A protein surface that mixes small nonpolar side chains with charged ones poses an awkward problem: a binder has to cover the greasy parts without burying a charge that has no partner. The site considered here, on acylneuraminate cytidylyltransferase from Curtobacterium, was such a surface, with alanine, leucine and valine lying among acids and arginines. All structures and binding effects described here were computed rather than measured, and may be mistaken.

The target sequence: MRSPGSVVAVIPARAGSKGIPGKNLRAVAGRSLVRRAVEAARRATSIDAVVVSTDGDAIAAEALDAGARVVRRPADLAGDDASSESAVLHTLDALAAAGEAPEIVVFLQATSPFTDPTDLDAAVARVRDGHADSVFAAAPSHAFLWRIDDDGSASAVNHDAAVRPRRQDRAPEFRETGAFYAFRSAAFRQHRHRFHGRVELVVVDGRGAIDIDDPADLALADALAPQLDQHEHQDRPQHAQHPQDQHQHPQPQHQPHPRAASLLPVPAPNGAP

The starting design, a minibinder of 74 residues: MSEEDREKVEKLTERLEAKGAKLVDLGINYIFLPKEPGGDIYSVNLERDVNIVKPDKWKGIFLPAKKVPIEDLI

Co-folded model of the target and the binder:
Amino acid sequence: MRSPGSVVAVIPARAGSKGIPGKNLRAVAGRSLVRRAVEAARRATSIDAVVVSTDGDAIAAEALDAGARVVRRPADLAGDDASSESAVLHTLDALAAAGEAPEIVVFLQATSPFTDPTDLDAAVARVRDGHADSVFAAAPSHAFLWRIDDDGSASAVNHDAAVRPRRQDRAPEFRETGAFYAFRSAAFRQHRHRFHGRVELVVVDGRGAIDIDDPADLALADALAPQLDQHEHQDRPQHAQHPQDQHQHPQPQHQPHPRAASLLPVPAPNGAP
Amino acid sequence: MSEEDREKVEKLTERLEAKGAKLVDLGINYIFLPKEPGGDIYSVNLERDVNIVKPDKWKGIFLPAKKVPIEDLI
Repeated sequence: MRSPGSVVAVIPARAGSKGIPGKNLRAVAGRSLVRRAVEAARRATSIDAVVVSTDGDAIAAEALDAGARVVRRPADLAGDDASSESAVLHTLDALAAAGEAPEIVVFLQATSPFTDPTDLDAAVARVRDGHADSVFAAAPSHAFLWRIDDDGSASAVNHDAAVRPRRQDRAPEFRETGAFYAFRSAAFRQHRHRFHGRVELVVVDGRGAIDIDDPADLALADALAPQLDQHEHQDRPQHAQHPQDQHQHPQPQHQPHPRAASLLPVPAPNGAP
Repeated sequence: MSEEDREKVEKLTERLEAKGAKLVDLGINYIFLPKEPGGDIYSVNLERDVNIVKPDKWKGIFLPAKKVPIEDLI
């Protein structure tokens, strides 16, 4: 019926957008965001097929031309309040109705225009070999984060405000880029969430870790694309190694997942360690 | 792309726009949205064949498309 180990990329790409009209069809260096995402996933050697989930006719046609399959997203899953997880679950149901059951899902977001196919392959490998249950893209961060408290004063989030360390003296931190998430389809159906079990991250190139939310982000991406797309060509002879392999296991996440109970509808309720 | 291919695309564009189609120009791909909702969508890649997407004729969950040589449409 289906080969074990099949890997499917799912790209949710709704037509509606508040920040940039028609965002998924806006171009970076001559290629639409949805086309760039499809092409990145297709170039990943471990990804067997690419499915775009959309309610938009133009997005569907663009995705098909780029070599993806397309699932029509129902209107109740395409609104501003619908989660990306609901689009991924719906796509898995569509695949199951067609007799397909991928082992591993890679959820990509088209708003990350510079996704490296080798980073996708690295994420898939960690899930496939059983080292991680879910994997996500993250870039190095050096930010000193502050929040406004209820009384209007500020407090430090990730540092001690009484001490000003040098950058090199801080422990490494990473920000979630939103570019991609990888997990087993069965576990994702059970947990209905992109993060579950043992969570790992793939360190991606911070230069291209841009999320497209407004027109200024598009302009920045356009300005960076000649360098970043050229860097991709230089990486071809170096396909056997990837920078994140050196730092990929900082895994501070200690949220054990209910592995044996994951086949049941009631995993650990509140109160479970 | 060849000058011959550009001429074919221009001729198809004129025919589709005469029928009221709206062009979405994505550079390497021209998408013609039908005048009426549910009509055929033409996706014209400047280096490949025309894909005709049929959104109202869905019999399954996946969106059907038919690849057609541009010569058959002009």

In the starting model, binder strands and loops lay against the target helix running through D57 to D65. The binder loop containing W58 to L63 reached the target strand at V70 to R72 and the helix bearing A94. Each variant was made from the best design so far and compared with it.

The first variant, P37E+K67D, changed a loop proline and a strand lysine of the binder, neither in steady contact with the target. It scored above the starting design, and both changes were carried forward. The new acids made no steady contact either, and binder F62 lost its contact with target A94. The contacts did not explain the gain, which may have arisen within the binder itself.

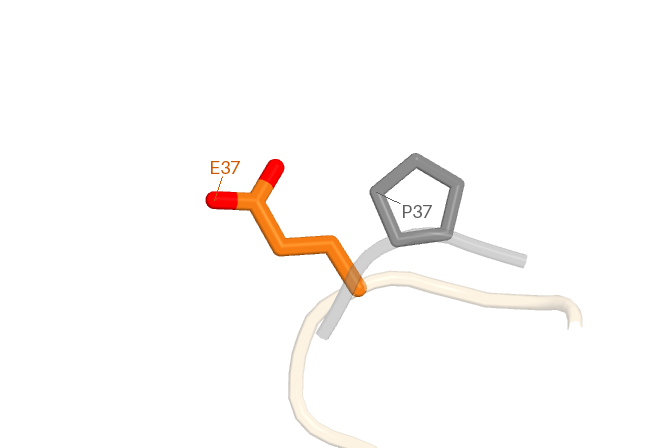
P37E, with the old side chain gray and the new one orange; target residues, blue in the close-ups, are too distant to appear here. Here and below, any dashes link polar atoms that lie close in one sampled model; some don't hold up in repeat predictions, and the text doesn't count them.

Y30N+P64I also changed two binder residues with no steady target contact, one in the second strand and one in a loop. This variant scored far below the best design so far. It could not be placed reliably on the target. Since Y30 sat between the contacting residues N29 and I31, and P64 directly followed L63, either may have helped hold its neighbors in position.

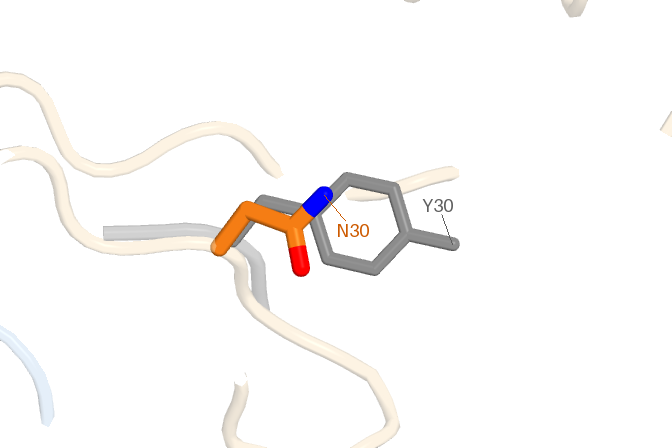
Y30N, with no target residue near enough to be drawn.

In A21K+P55E+I61Y, only the binder's loop residue I61 had been a steady contact, resting against target A94, A97 and A98. By the score, the result was far inferior, and its binding mode was uncertain. A large, hydroxyl-bearing ring may have fitted that alanine surface poorly, although the other two changes could have disturbed the fold.

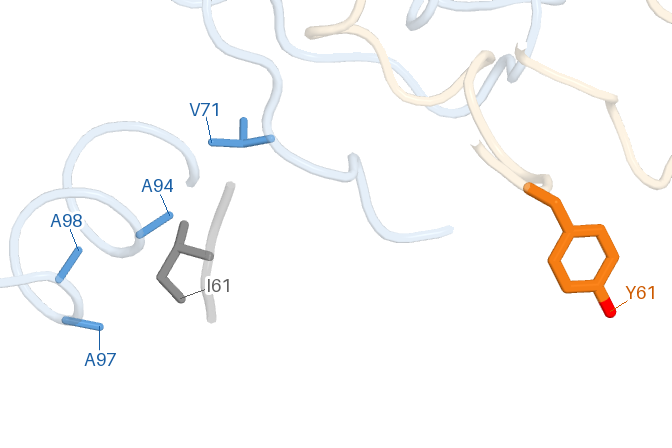
I61Y, shown with target V71, A94, A97 and A98.

L26H+N51G+F62Y altered three loop residues. Binder L26 had lain against target L25 and E62, N51 had grazed target L64, and F62 had nestled against target R69, V71 and L95. The score fell far below that of the best design so far, with no dependable placement. Histidine and tyrosine both brought polar atoms to positions that had been hydrocarbon, which plausibly cost packing, while glycine may have loosened its loop.

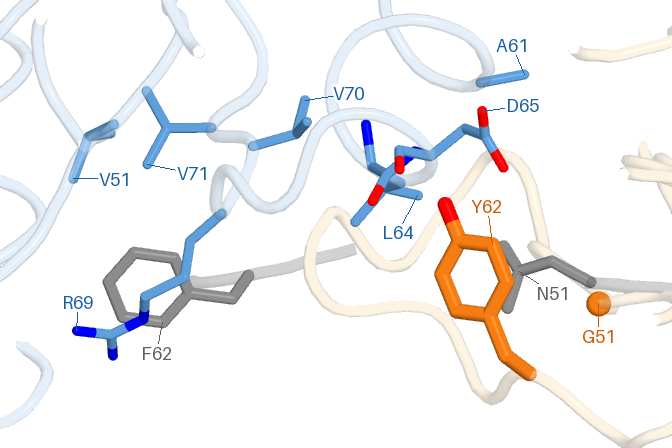
F62Y and N51G, with target residues including L64, R69, V70 and V71.

Next came L26I+I28R+R48S. Besides L26, on target L25 and E62, it replaced binder I28, which touched target R31 and R35, and binder R48, which formed a salt bridge with target D65 and a hydrogen bond to its backbone. It proved far inferior by the score. No convincing complex emerged. The new arginine would have faced two like charges and serine could not supply the salt bridge, so there was more than one likely cause.

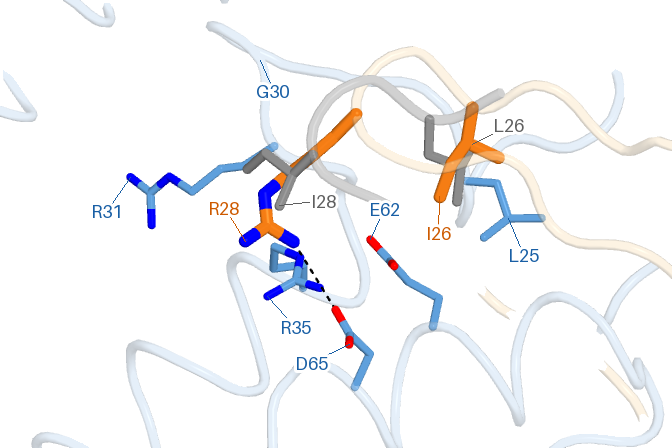
I28R and L26I, with target residues including L25, R31, R35 and E62.

R48Y+F62V took out the binder arginine paired with target D65 and the phenylalanine lying on target R69, V71 and L95. The pair scored far below the best design so far, and the model did not settle on a position for the binder. Tyrosine lacks arginine's charge and valine lacks phenylalanine's reach, so two separate parts of the interface may have suffered together.

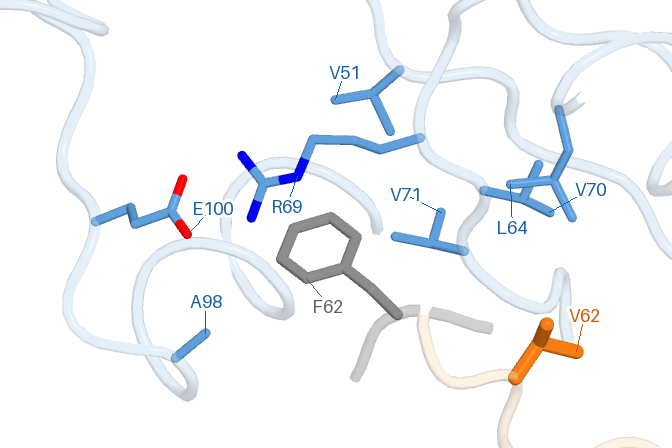
F62V, with target residues including R69, V70, V71 and A98.

In N29Y+F62E, the binder's strand residue N29 had donated a hydrogen bond to target E62 and touched D65, while F62 had covered target R69, V71 and L95. Here the score was far inferior, and the docking unreliable. A carboxylate is costly to bury against valine and leucine, which made F62E a reasonable suspect, but the bulk of tyrosine at 29 could not be ruled out.

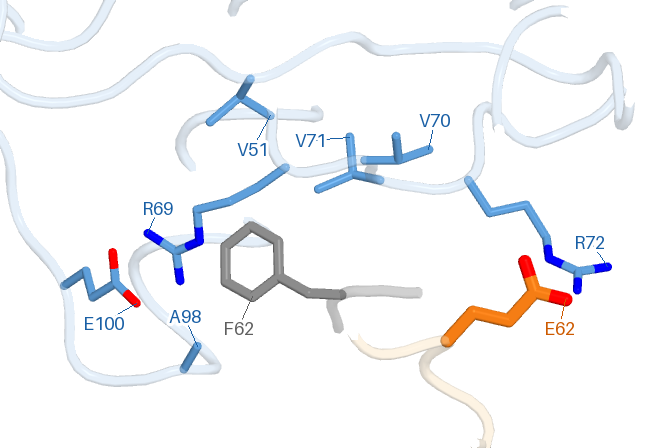
F62E, with target residues including R69, V71, A98 and E100.

I41Q+W58Q put glutamine in place of binder I41, a strand residue against target D57, and W58, a loop residue against target V71 and R72. This combination scored far below the best design so far. Its placement was in doubt. Flexible, polar glutamine probably could not replace the compact surface of isoleucine or the broad face of tryptophan.

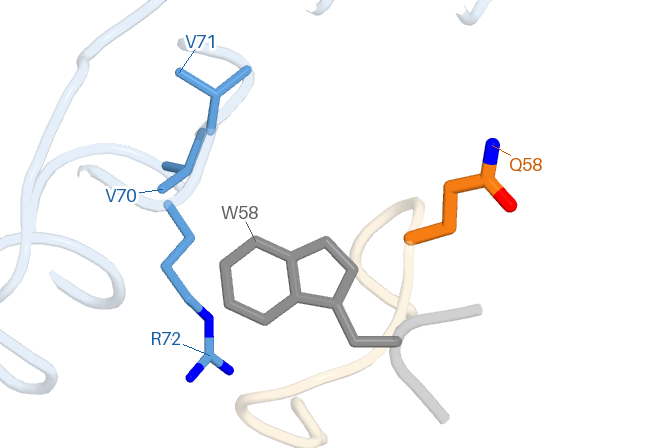
W58Q, shown with target V70, V71 and R72.

L26V+I41Q combined the same change opposite target D57 with a shortening of the binder leucine on target L25 and E62. By the score it was far inferior, and no trustworthy complex was predicted. Keeping W58 was thus not enough. Valine may have fallen short of target L25, or the shared I41Q may have harmed both variants.

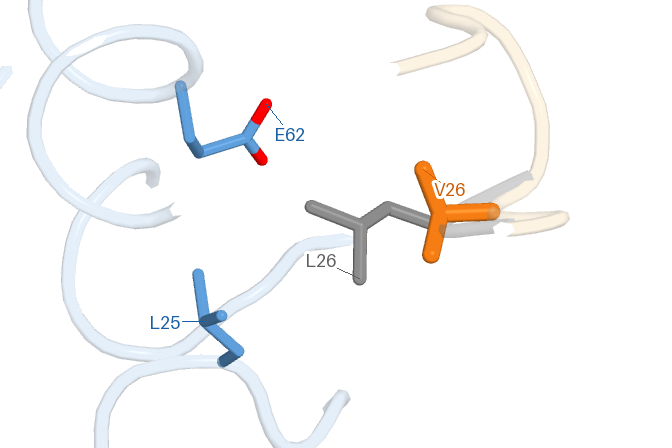
L26V, shown with target L25 and E62.

W58H+L63D changed two residues in one binder loop. W58 had touched target V71 and R72, and L63 had packed against target L64 and V70 while sharing a backbone hydrogen bond with V70. The variant scored below the best design so far. Neither new residue made steady contact, and the binder shifted. Its F62 took over the backbone bond to V70 and touched V70 and R72 but left R69, while its I61 came off A94 and A97. The loop seemed to have rearranged once two large nonpolar side chains were gone, recovering only part of its hold.

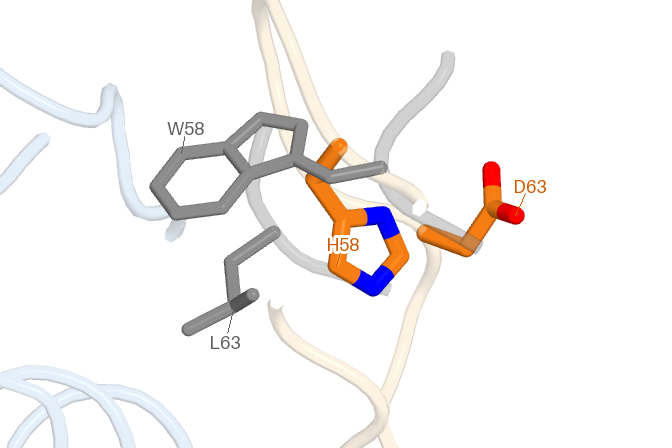
L63D and W58H, with no target residue close enough to be drawn.

L33H+V53S replaced two binder strand residues facing the target helix: L33 on D57 and A58, and V53 on A61 and L64. Its score lay far below that of the best design so far, with no credible docking. Alanine and leucine side chains offer no hydrogen bonds, so the polar replacements probably had little to gain there.

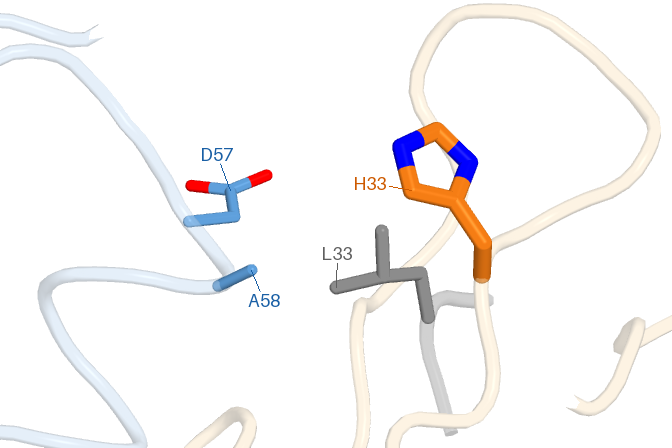
L33H, shown with target D57 and A58.

E7K+N29L+D56A changed a helix glutamate and a strand aspartate of the binder, neither in steady contact, along with N29, which hydrogen-bonded to target E62 and touched D65. This variant was superior by the score, and all three changes were carried forward. K7 made no steady contact, A56 just brushed target L64, and L29 packed against E62 and D65 without the hydrogen bond.

The binder also shifted. Its W58 gained a hydrogen bond to target D57 and a contact with A60, and its I61 formed a backbone hydrogen bond with target R72. Binder I31, V53 and I61 lost contact with target E62, L64 and A97, respectively. Leucine may have suited the carbon portions of the two acids, and removing D56 may have eased the approach to an acidic helix, but no single change could be credited.

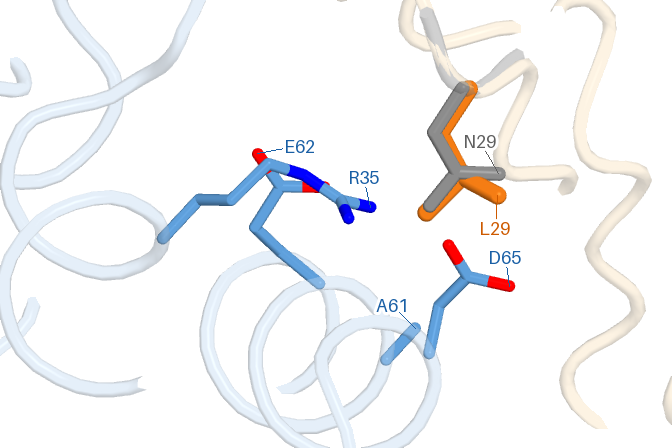
N29L, shown with target R35, A61, E62 and D65.

On this new background came I31E+F62V+L63R. Binder I31 had covered target A58 and A61, F62 now lay on V71, A94 and A98, and L63 touched A60 and V70, keeping its backbone bond to V70. The variant scored far below the best design so far and could not be positioned with any certainty. Two charges on nonpolar surfaces, together with the loss of the aromatic ring, probably removed too much packing.

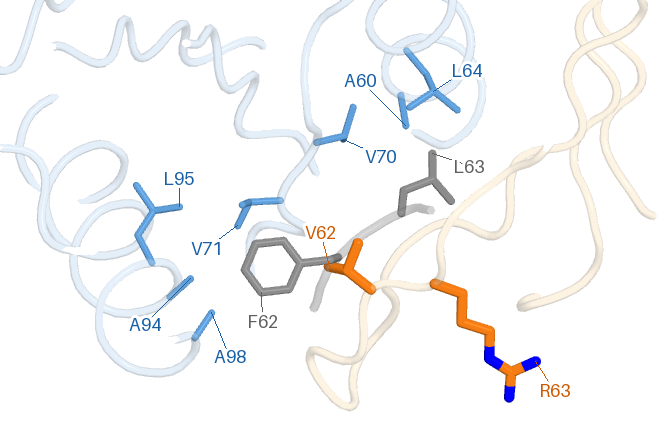
F62V and L63R, with target residues including A60, V70, V71, A94 and A98.

L26I+N45P+R48K changed the binder leucine on target L25 and E62 and two partners of target D65: the hydrogen-bonding strand residue N45 and the salt-bridging R48. The outcome was far inferior by the score, with no reliable binding mode. Lysine kept the charge, but proline could not donate a hydrogen bond and tends to disrupt strands. The two conservative changes could therefore not be judged separately.

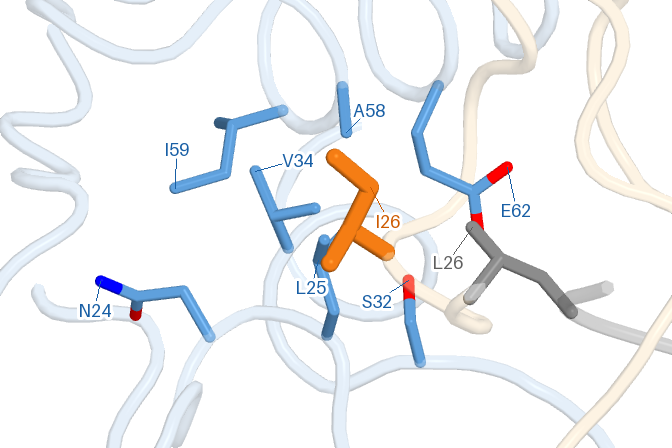
L26I, with target residues including L25, A58, I59 and E62.

In L33I+I61P, binder L33 had rested on target D57 and A58, while I61 had touched target V71, R72, H90 and A94 and shared a backbone hydrogen bond with R72. These changes scored far below the best design so far, leaving the placement unresolved. Proline has no backbone NH and restricts the chain, so it may have spoiled the pairing with R72. The different branching of isoleucine at 33 might also have mattered.

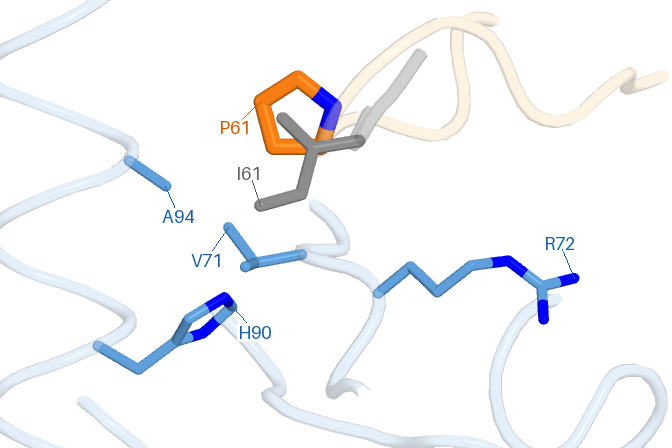
I61P, shown with target V71, R72, H90 and A94.

N45T+A65L replaced the binder asparagine hydrogen-bonded to target D65 and the binder's strand alanine against target L64. By the score this was far inferior, and no well-defined complex resulted. Threonine may have been too short to reach the acid, and leucine may have crowded a space that alanine already filled.

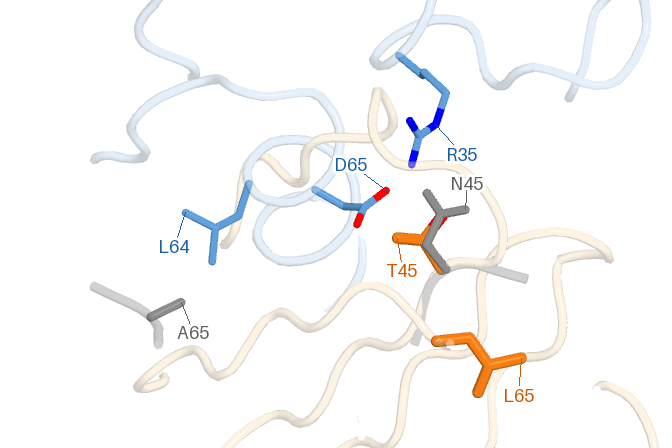
N45T and A65L, shown with target R35, L64 and D65.

The best design overall carried E7K+N29L+P37E+D56A+K67D. It scored far above the start, and its interface was predicted with confidence.

Its sequence: MSEEDRKKVEKLTERLEAKGAKLVDLGILYIFLPKEEGGDIYSVNLERDVNIVKPAKWKGIFLPAKDVPIEDLI

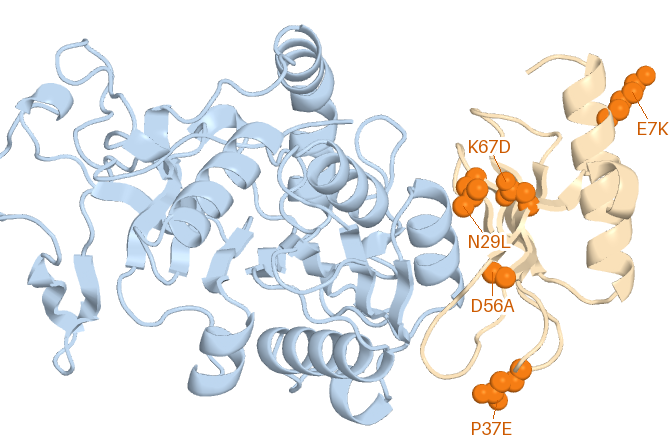
The final complex, with the target pale blue, the binder pale orange and the side chains that differ from the start as orange spheres.

The predictions favored a mostly nonpolar binder face with a few well-placed polar groups, though the changes always came in combination and each preference remained an inference. Along the target helix from D57 to D65, they favored aliphatic side chains at binder 29, 31, 33 and 41, flanked by L26 on target L25 and I28 against target R31 and R35. Target D65 was best served by a hydrogen bond from binder N45 and a salt bridge from R48, with the small binder A65 beside target L64.

In the binder loop, the predictions favored large hydrophobic residues: W58 reaching target D57 and R72, I61 and F62 covering target V71 and A94, and L63 on target A60 and V70. The backbones of I61 and L63 also paired with target R72 and V70. The predictions argued against putting charged or polar groups on these nonpolar patches, shrinking the aromatic residues, placing arginine opposite the target's arginines, or introducing proline at hydrogen-bonding positions.